The surface that the binder covered, on a Mur ligase central domain-containing protein from Bacteroidota, was chiefly one face of a helix, where hydrophobic side chains lay among polar and positively charged ones.

The target sequence was: MDKSKTVILGSGVSGIGAVKLAQKKGLDIFLSDSKNIKSETKKLLSKLEVKYEESGHTENLIKDSNEIIISPGIDLRSLIKSKPSLKKKKIISEVEFASRYTNAFIIAVTGTNGKTTTSKLIYHILKNSGFNVGLAGNIGYSFSESIVENQFDYYVLEISSFQLGSYYKF

The starting binder was a nanobody (VHH), numbered sequentially and not by an antibody scheme: QVQLQESGGGLVQPGGSLRLSCAASGSLTDDYILGWYRQPPGKQREWVATIVDGGTTFYADSVKGRFAISRDNAKNTVYLQMNDLKPEDTAVYYCNALDGKSNSWGQGTQVTVSS

A model of the two together, with the target as the first chain:
């Protein structure tokens, strides 16, 4: 069995969704958050038997990872500046990670203002036209967690501007 | 889950107006995506209009400029103002409320546009 270490940065909705998906796929998981992790989230991580750190990113705990998954709110430029060994690591968004584990047709909504409104409109029309469609992304519904819980044929994803996808030529 | 009841349909001449109302039995929170659909005789149900949180509205091309969707949260009601009605607007009109947990439909109200 592959014992590759997957590091997840951030303990918000996106990060926890990635933890759940990675665990379902049998990946060796470490969660790291630069801030304090909410107590209910720590209870969940302990229940899932997932190792974690809070109040910082310890470079020695992260540097031996095969892959790093980061939440949308993390400033990658600042992270690499403070931890240069991460510059050489494969760092991907939760959306890129999760997309590996679904065959759904993905309708990605990004760009300027109105992404949430547009995403909701497309979802409304598709859902009520009889499509097996999910709504996820930067609207507060984790794409990764949705994949764990559902078998949608279509996704409408709200994606904020994300430099990480461009960085790895997604 | 909300229960929805449409009213305000009827027979109208071409060029006329109607206002449809959709009363909800529960609170229509900002989480709901609200809309109107219609089913013309012998055809599948088709999208007419959507209103999302923040009050932004969207319309099918066939009704744009003639119809207006609105909501009144104090009255727990969604409206469809229909102006300059045409024979092709003849349909059963359905109110819809969709959130992450539920998808609720009304019983429908008949609109007939006939000279």
């Amino acid at each position: 069995m592959d014992k590759s270490k997957t590091v997840i940065l951030g303990s918000g909705v996106s990060g926890i969704g990635a933890v759940k998906l990675a665990q379902k796929k049998g990946l060796d998981i470490f969660l790291s958050d630069s801030k304090n992790i909410k107590s209910e989230t720590k209870k969940l991580l302990s229940k899932l038997e997932v190792k974690y750190e809070e109040s910082g990113h310890t470079e020695n705990l992260i540097k031996d990872s095969n892959e790093i998954i980061i939440s949308p709110g993390i400033d990658l430029r600042s992270l690499i500046k403070s931890k240069p060994s991460l510059k050489k690591k494969k760092i991907i968004s939760e959306v890129e990670f999760a997309s590996r584990y679904t065959n759904a047709f993905i309708i990605a909504v990004t760009g300027t203002n109105g992404k949430t409104t547009t995403s909701k409109l497309i979802y409304h029309i598709l859902k009520n036209s009889g499509f097996n469609v999910g709504l996820a992304g930067n609207i507060g519904y984790s794409f990764s967690e949705s994949i764990v819980e559902n078998q949608f044929d279509y996704y409408v994803l709200e994606i904020s501007s994300f430099q990480l996808g461009s960085y790895y030529k997604f | 889950q909300v229960q929805l009841q449409e009213s305000g349909g009827g027979l109208v001449q071409p060029g006329g107006s109607l206002r449809l109302s959709c009363a909800a039995s529960g609170s229509l929170t900002d989480d709901y995506i609200l809309g109107w659909y219609r089913q013309p005789p012998g055809k599948q149900r088709e999208w007419v209009a959507t209103i999302v949180d923040g009050g932004t509205t969207f319309y099918a091309d066939s009704v744009k400029g003639r119809f207006a969707i609105s909501r009144d949260n104090a009255k727990n009601t969604v409206y469809l103002q229909m102006n300059d009605l045409k024979p092709e607007d003849t349909a059963v009109y359905y109110c819809n409320a969709l959130d992450g947990k539920s998808n609720s439909w009304g019983q429908g109200t008949q609109v007939t546009v006939s000279s």

All structures and effects on binding were computed, judged from a predicted interface and never measured.

At the centre of the site, target H124 and N128 met a hydrogen-bond network formed by binder Y37, T50, N96 and N103. Framework W47 lay against target L121 and I125, while CDR2 covered target T117 and K120. Each step mutated the best design so far, called the reference, which was initially this nanobody.

The first step was T50H/F58Y, in CDR2. T50 had touched target L121 and hydrogen-bonded to H124, and F58 had rested on target T117 and L121. The variant looked like a far worse binder than the reference in the prediction. It could not be placed reliably on the target. Histidine may have fitted poorly in the small threonine's place, although the mutations were not separated.

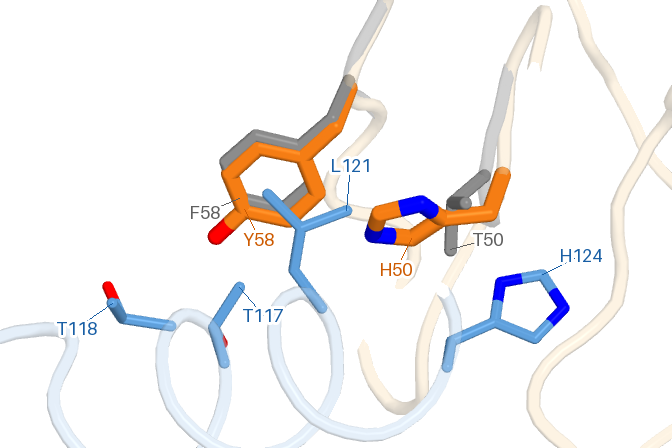
T50H/F58Y is overlaid on the reference near target T117, L121 and H124, with old side chains gray, new ones orange and target residues blue. Dashes in these pictures mark polar contacts in a single prediction; the discussion ignores those that don't recur across predictions.

G35A/N96Y altered a CDR1 glycine that grazed target H124 and a CDR3 asparagine hydrogen-bonded to target H124 and N128. Predicted binding dropped steeply. No dependable complex emerged, perhaps because tyrosine could not reproduce the amide's bonds or because the added bulk crowded the helix.

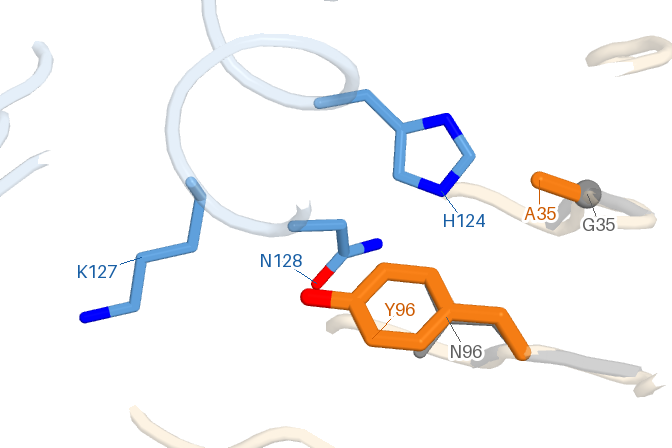
G35A/N96Y is overlaid on the reference near target H124, K127 and N128.

In L34V/G100K, the CDR1 leucine had only brushed target H124, and the CDR3 glycine had no persistent partner. Relative to the reference, the variant was predicted to bind about equally, and it was not kept. V34 remained marginal, while K100 reached target Y141 without evident net benefit.

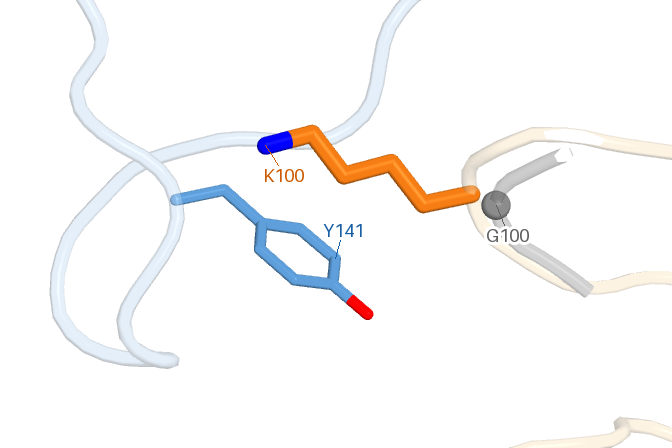
G100K is shown with target Y141.

F58Y/L98E changed the ring over target T117 and L121 and the CDR3 leucine lying against target Y123, H124 and K127. The modelled variant looked much weaker than the reference. Its placement was uncertain, but putting a carboxylate where leucine had packed plausibly carried a desolvation cost.

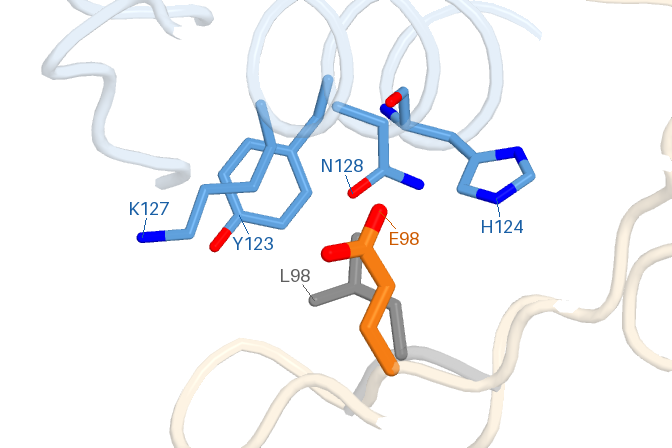
L98E is overlaid on the reference near target Y123, H124 and K127.

G55S/D99N involved CDR2 and CDR3 residues that made no lasting contact with the target. Predicted binding rose, and this variant became the reference. Neither new residue engaged the target steadily, although binder V52 now also touched target K120. The contacts did not clearly explain the gain; a shift in loop conformation or the removal of a negative charge may have contributed.

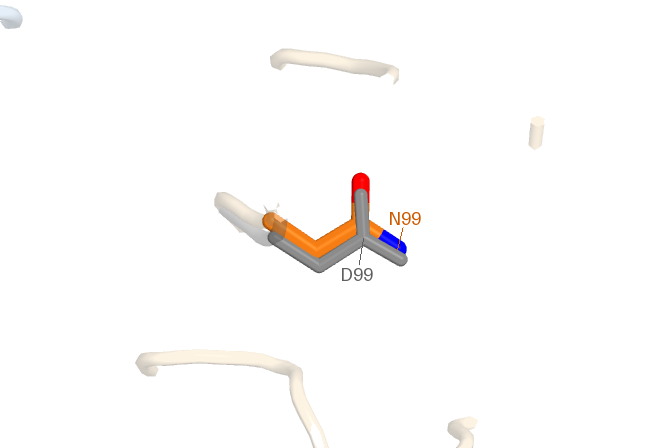
D99N is shown with no target residue near enough to draw.

D31E/T56I combined a CDR1 position lacking a steady partner with a CDR2 threonine that leaned on target T117. Relative to the new reference, it was expected to bind far worse. No trustworthy arrangement was obtained, so the contacts could not explain the loss or assign it to either mutation.

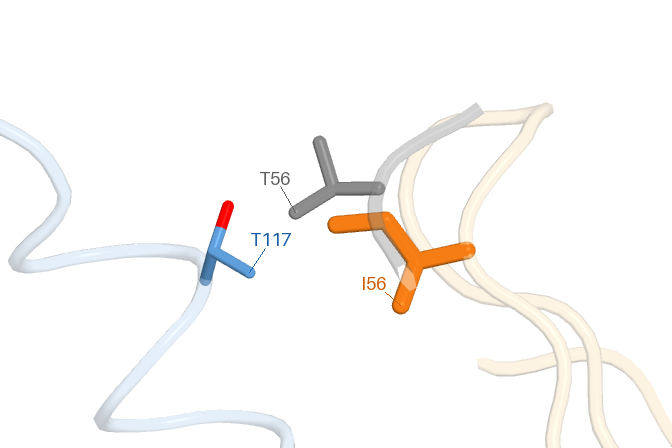
T56I is shown with target T117.

G35R/N96G returned to the glycine beside target H124 and the asparagine bonded to target H124 and N128. The variant looked like a much poorer binder in the prediction. It had no well-defined position. Glycine could not supply the amide's hydrogen bonds, and arginine may have been too large for position 35.

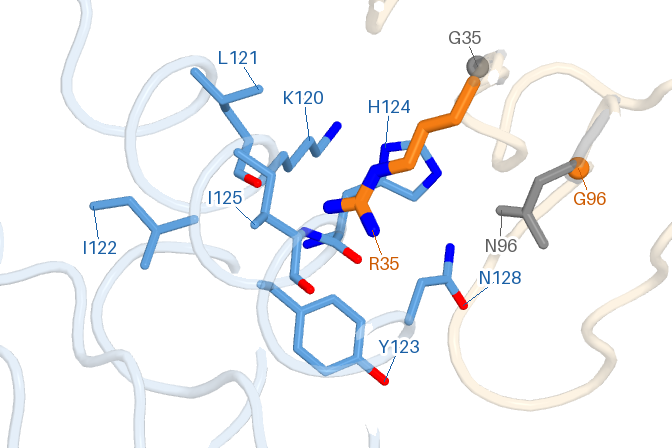
G35R/N96G is overlaid on the reference near target K120, L121, H124 and N128.

L98E was then made alone, replacing the leucine against target Y123, H124 and K127. Computed binding dropped. E98 formed a hydrogen bond to target Y123 and a salt bridge with K127, but no longer touched H124. Elsewhere, binder D30, D53 and K101 gained contacts with target K120, T117 and Y141, respectively, whereas binder Y37 lost its hold on target H124 and binder W47 left target L121. The new interactions apparently did not repay the loosened packing at the centre.

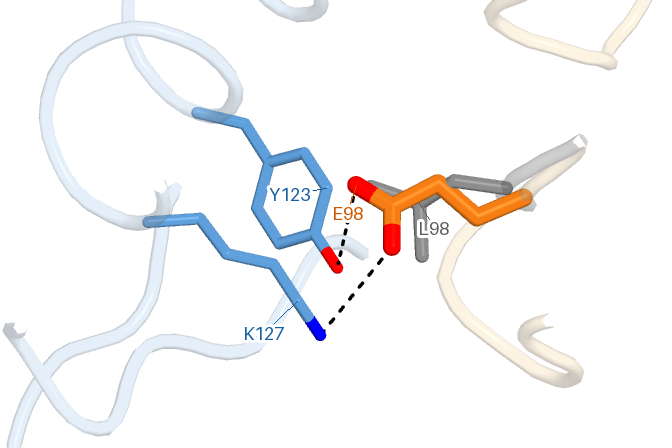
L98E is shown with target Y123 and K127, with the reference overlaid on the variant.

F58K/N96T replaced the ring covering target T117 and L121 and the amide bonded to target H124 and N128. Relative to the reference, it was predicted to bind far more weakly. The complex was poorly defined. Lysine probably made an inferior cover for a hydrophobic patch, and threonine may have been too short to preserve the bonds.

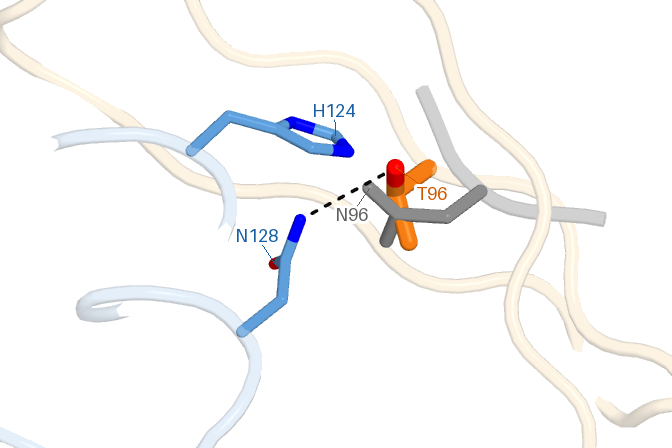
N96T is shown with target H124 and N128.

G35F/D53E altered the glycine skirting target H124 and the CDR2 aspartate that formed a salt bridge with target K120. As modelled, the variant looked far worse than the reference. No reliable binding geometry was found. The charge was conserved, which suggested crowding by phenylalanine, the longer reach of glutamate, or both.

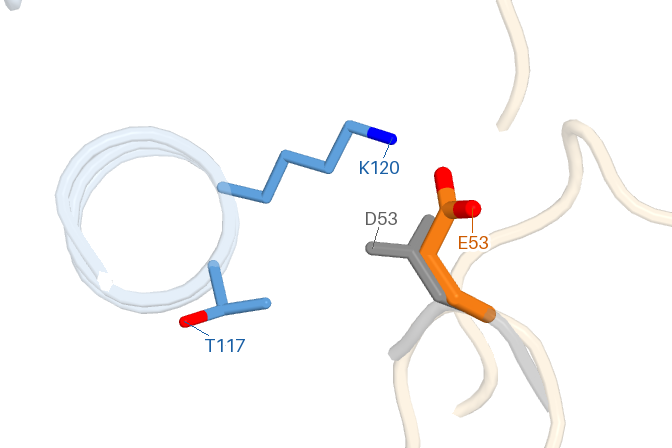
D53E is overlaid on the reference near target T117 and K120.

D53N/T56F changed the same partner of target K120, together with the threonine on target T117. Predicted binding fell. N53 held target K120 by a hydrogen bond in place of the salt bridge, F56 lay on target T117, and binder W47 lost contact with target L121. Weaker electrostatic attraction or displacement by the larger ring could have been responsible.

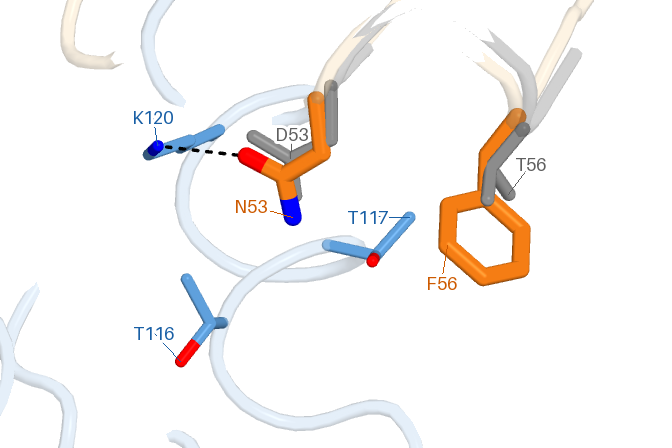
D53N/T56F is shown with target T116, T117 and K120.

D53S/L98A shortened the aspartate paired with target K120 and the leucine against target Y123, H124 and K127. Relative to the reference, much weaker binding was expected. The binder could not be positioned with confidence, plausibly because it had given up both a charge pair and hydrophobic packing.

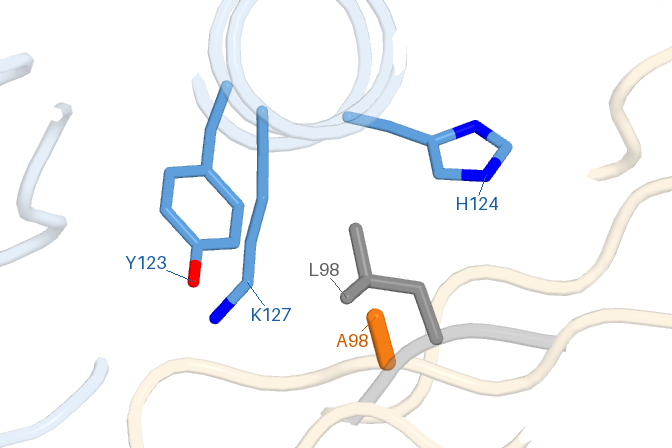
L98A is shown with target Y123, H124 and K127.

In I33F/T50V, the CDR1 isoleucine had contacted target K120, Y123 and H124, while the threonine had touched target L121 and bonded to H124. The computed variant looked like a far weaker binder. Its orientation was unresolved. Valine resembles threonine but lacks the hydroxyl, so a lost bond was one possible cause, and the bulk of phenylalanine another.

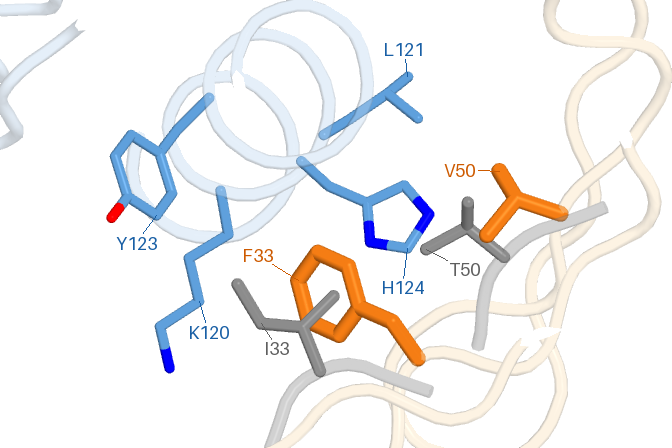
I33F/T50V is shown with target K120, L121, Y123 and H124.

F58N/N103A exchanged the ring on target T117 and L121 and a CDR3 asparagine hydrogen-bonded to target N128. Predicted binding dropped sharply. No credible complex remained, perhaps because the mutations removed support at both ends of the covered helix.

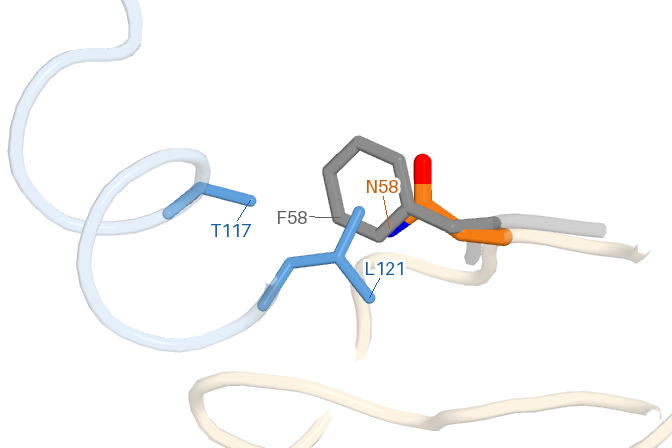
F58N is shown with target T117 and L121.

T29S/F58Y paired a CDR1 threonine that had no regular contact with the phenylalanine on target T117 and L121. Relative to the reference, it was predicted to bind better, and both mutations were carried forward. S29 still had no partner, whereas Y58 preserved the packing and added a hydrogen bond to target T117. That bond was a plausible source of the gain, although F58Y was not isolated. The earlier losses involving F58Y therefore probably owed more to the accompanying mutations or the different background.

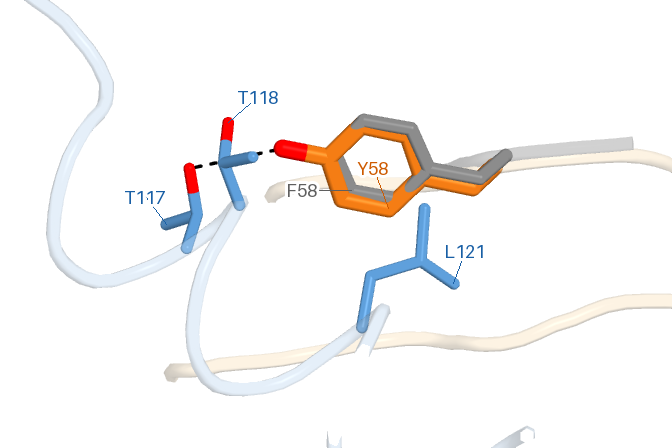
F58Y is shown with target T117, T118 and L121.

G100L placed a side chain on the CDR3 glycine, which had no stable contact. The variant looked like a better binder in the prediction and became the reference. L100 settled against target Y123 on the helix, L135 on a strand and Y141 in a loop. Leucine likely buried this hydrophobic patch more fully than the earlier lysine, which had reached only Y141.

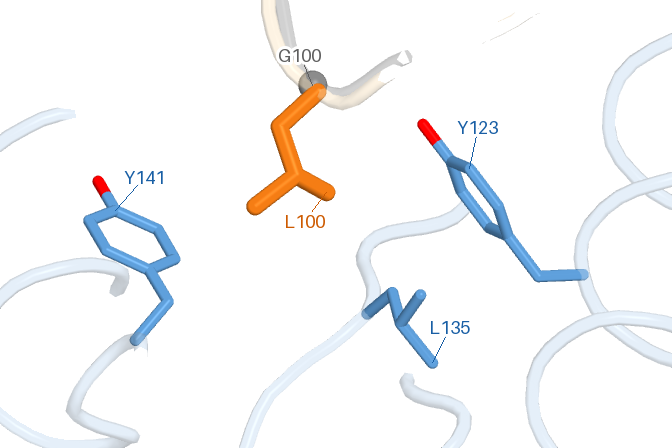
G100L is shown with target Y123, L135 and Y141.

Y58F/L98Q changed the tyrosine bonded to target T117 and the leucine lying on target Y123, H124 and K127. Computed binding fell steeply. The geometry was too uncertain to interpret, but the missing hydroxyl and a polar amide at a packing position may both have mattered.

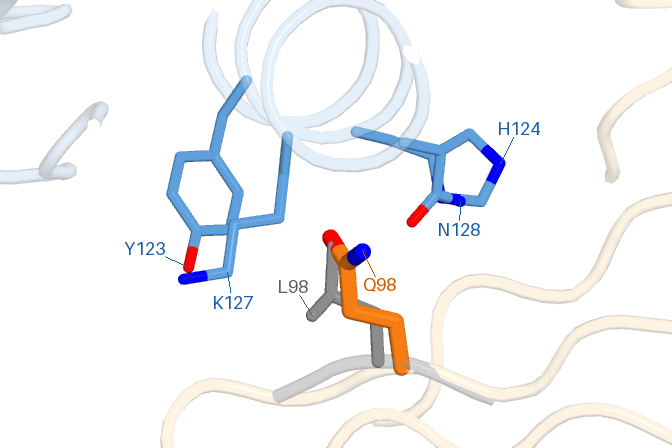
L98Q is shown with target Y123, H124, K127 and N128.

L98F/L100S replaced the leucines flanking target Y123, the first also touching target H124 and K127, the second L135 and Y141. Relative to the reference, it was predicted to bind far worse. No convincing placement was found. Phenylalanine may have had an unsuitable shape, and serine was probably too small and polar to cover the patch.

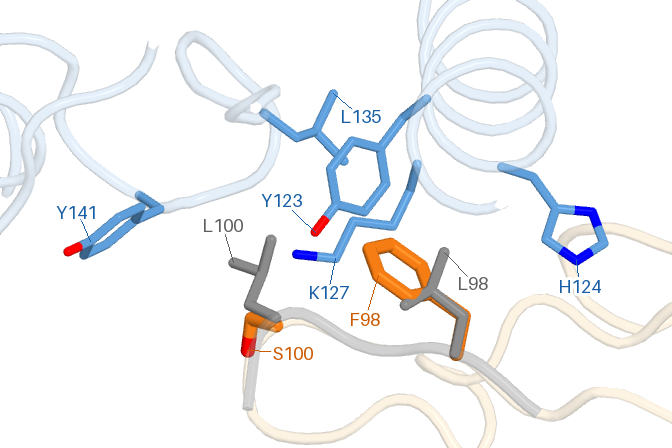
L98F/L100S is overlaid on the reference near target Y123, H124, K127, L135 and Y141.

The best design overall carried T29S/G55S/F58Y/D99N/G100L. It was predicted to bind far better than the starting nanobody, with moderate confidence in the modelled interface.

Its sequence was: QVQLQESGGGLVQPGGSLRLSCAASGSLSDDYILGWYRQPPGKQREWVATIVDGSTTYYADSVKGRFAISRDNAKNTVYLQMNDLKPEDTAVYYCNALNLKSNSWGQGTQVTVSS

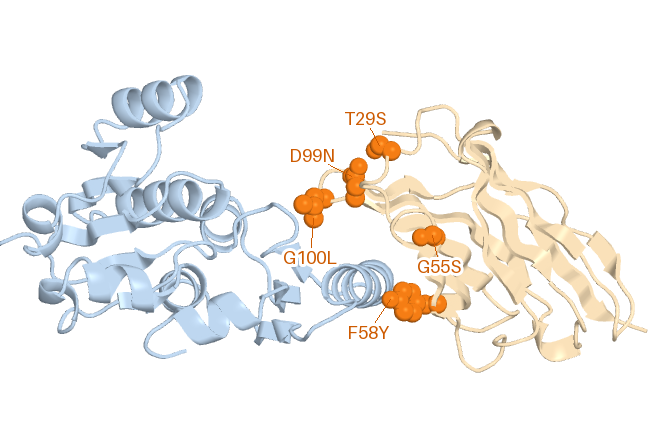
The whole final complex is shown with the target pale blue, the binder pale orange and side chains differing from the start as orange spheres.

Taken together, the predictions favored a binder that kept its close fit around target H124 and N128: aromatic Y37 and W105, aliphatic I33, and compact hydrogen-bonding groups at T50, N96 and N103, with W47 covering target L121 and I125. The framework aromatics were never varied, so their roles rested on modelled contacts alone. In CDR2, the preferred design offered aspartate at 53 to target K120, and V52, T56 and a tyrosine at 58 to target T117. In CDR3, the predictions favored leucine at 98 against the helix and leucine at 100 on the patch formed by target Y123, L135 and Y141.

They disfavored trading the packing of binder L98 for a salt bridge. Variants that enlarged binder G35 or T56, replaced D53 or N96, or removed the ring at 58 were also predicted to bind worse, although each of these cautions came from paired mutations.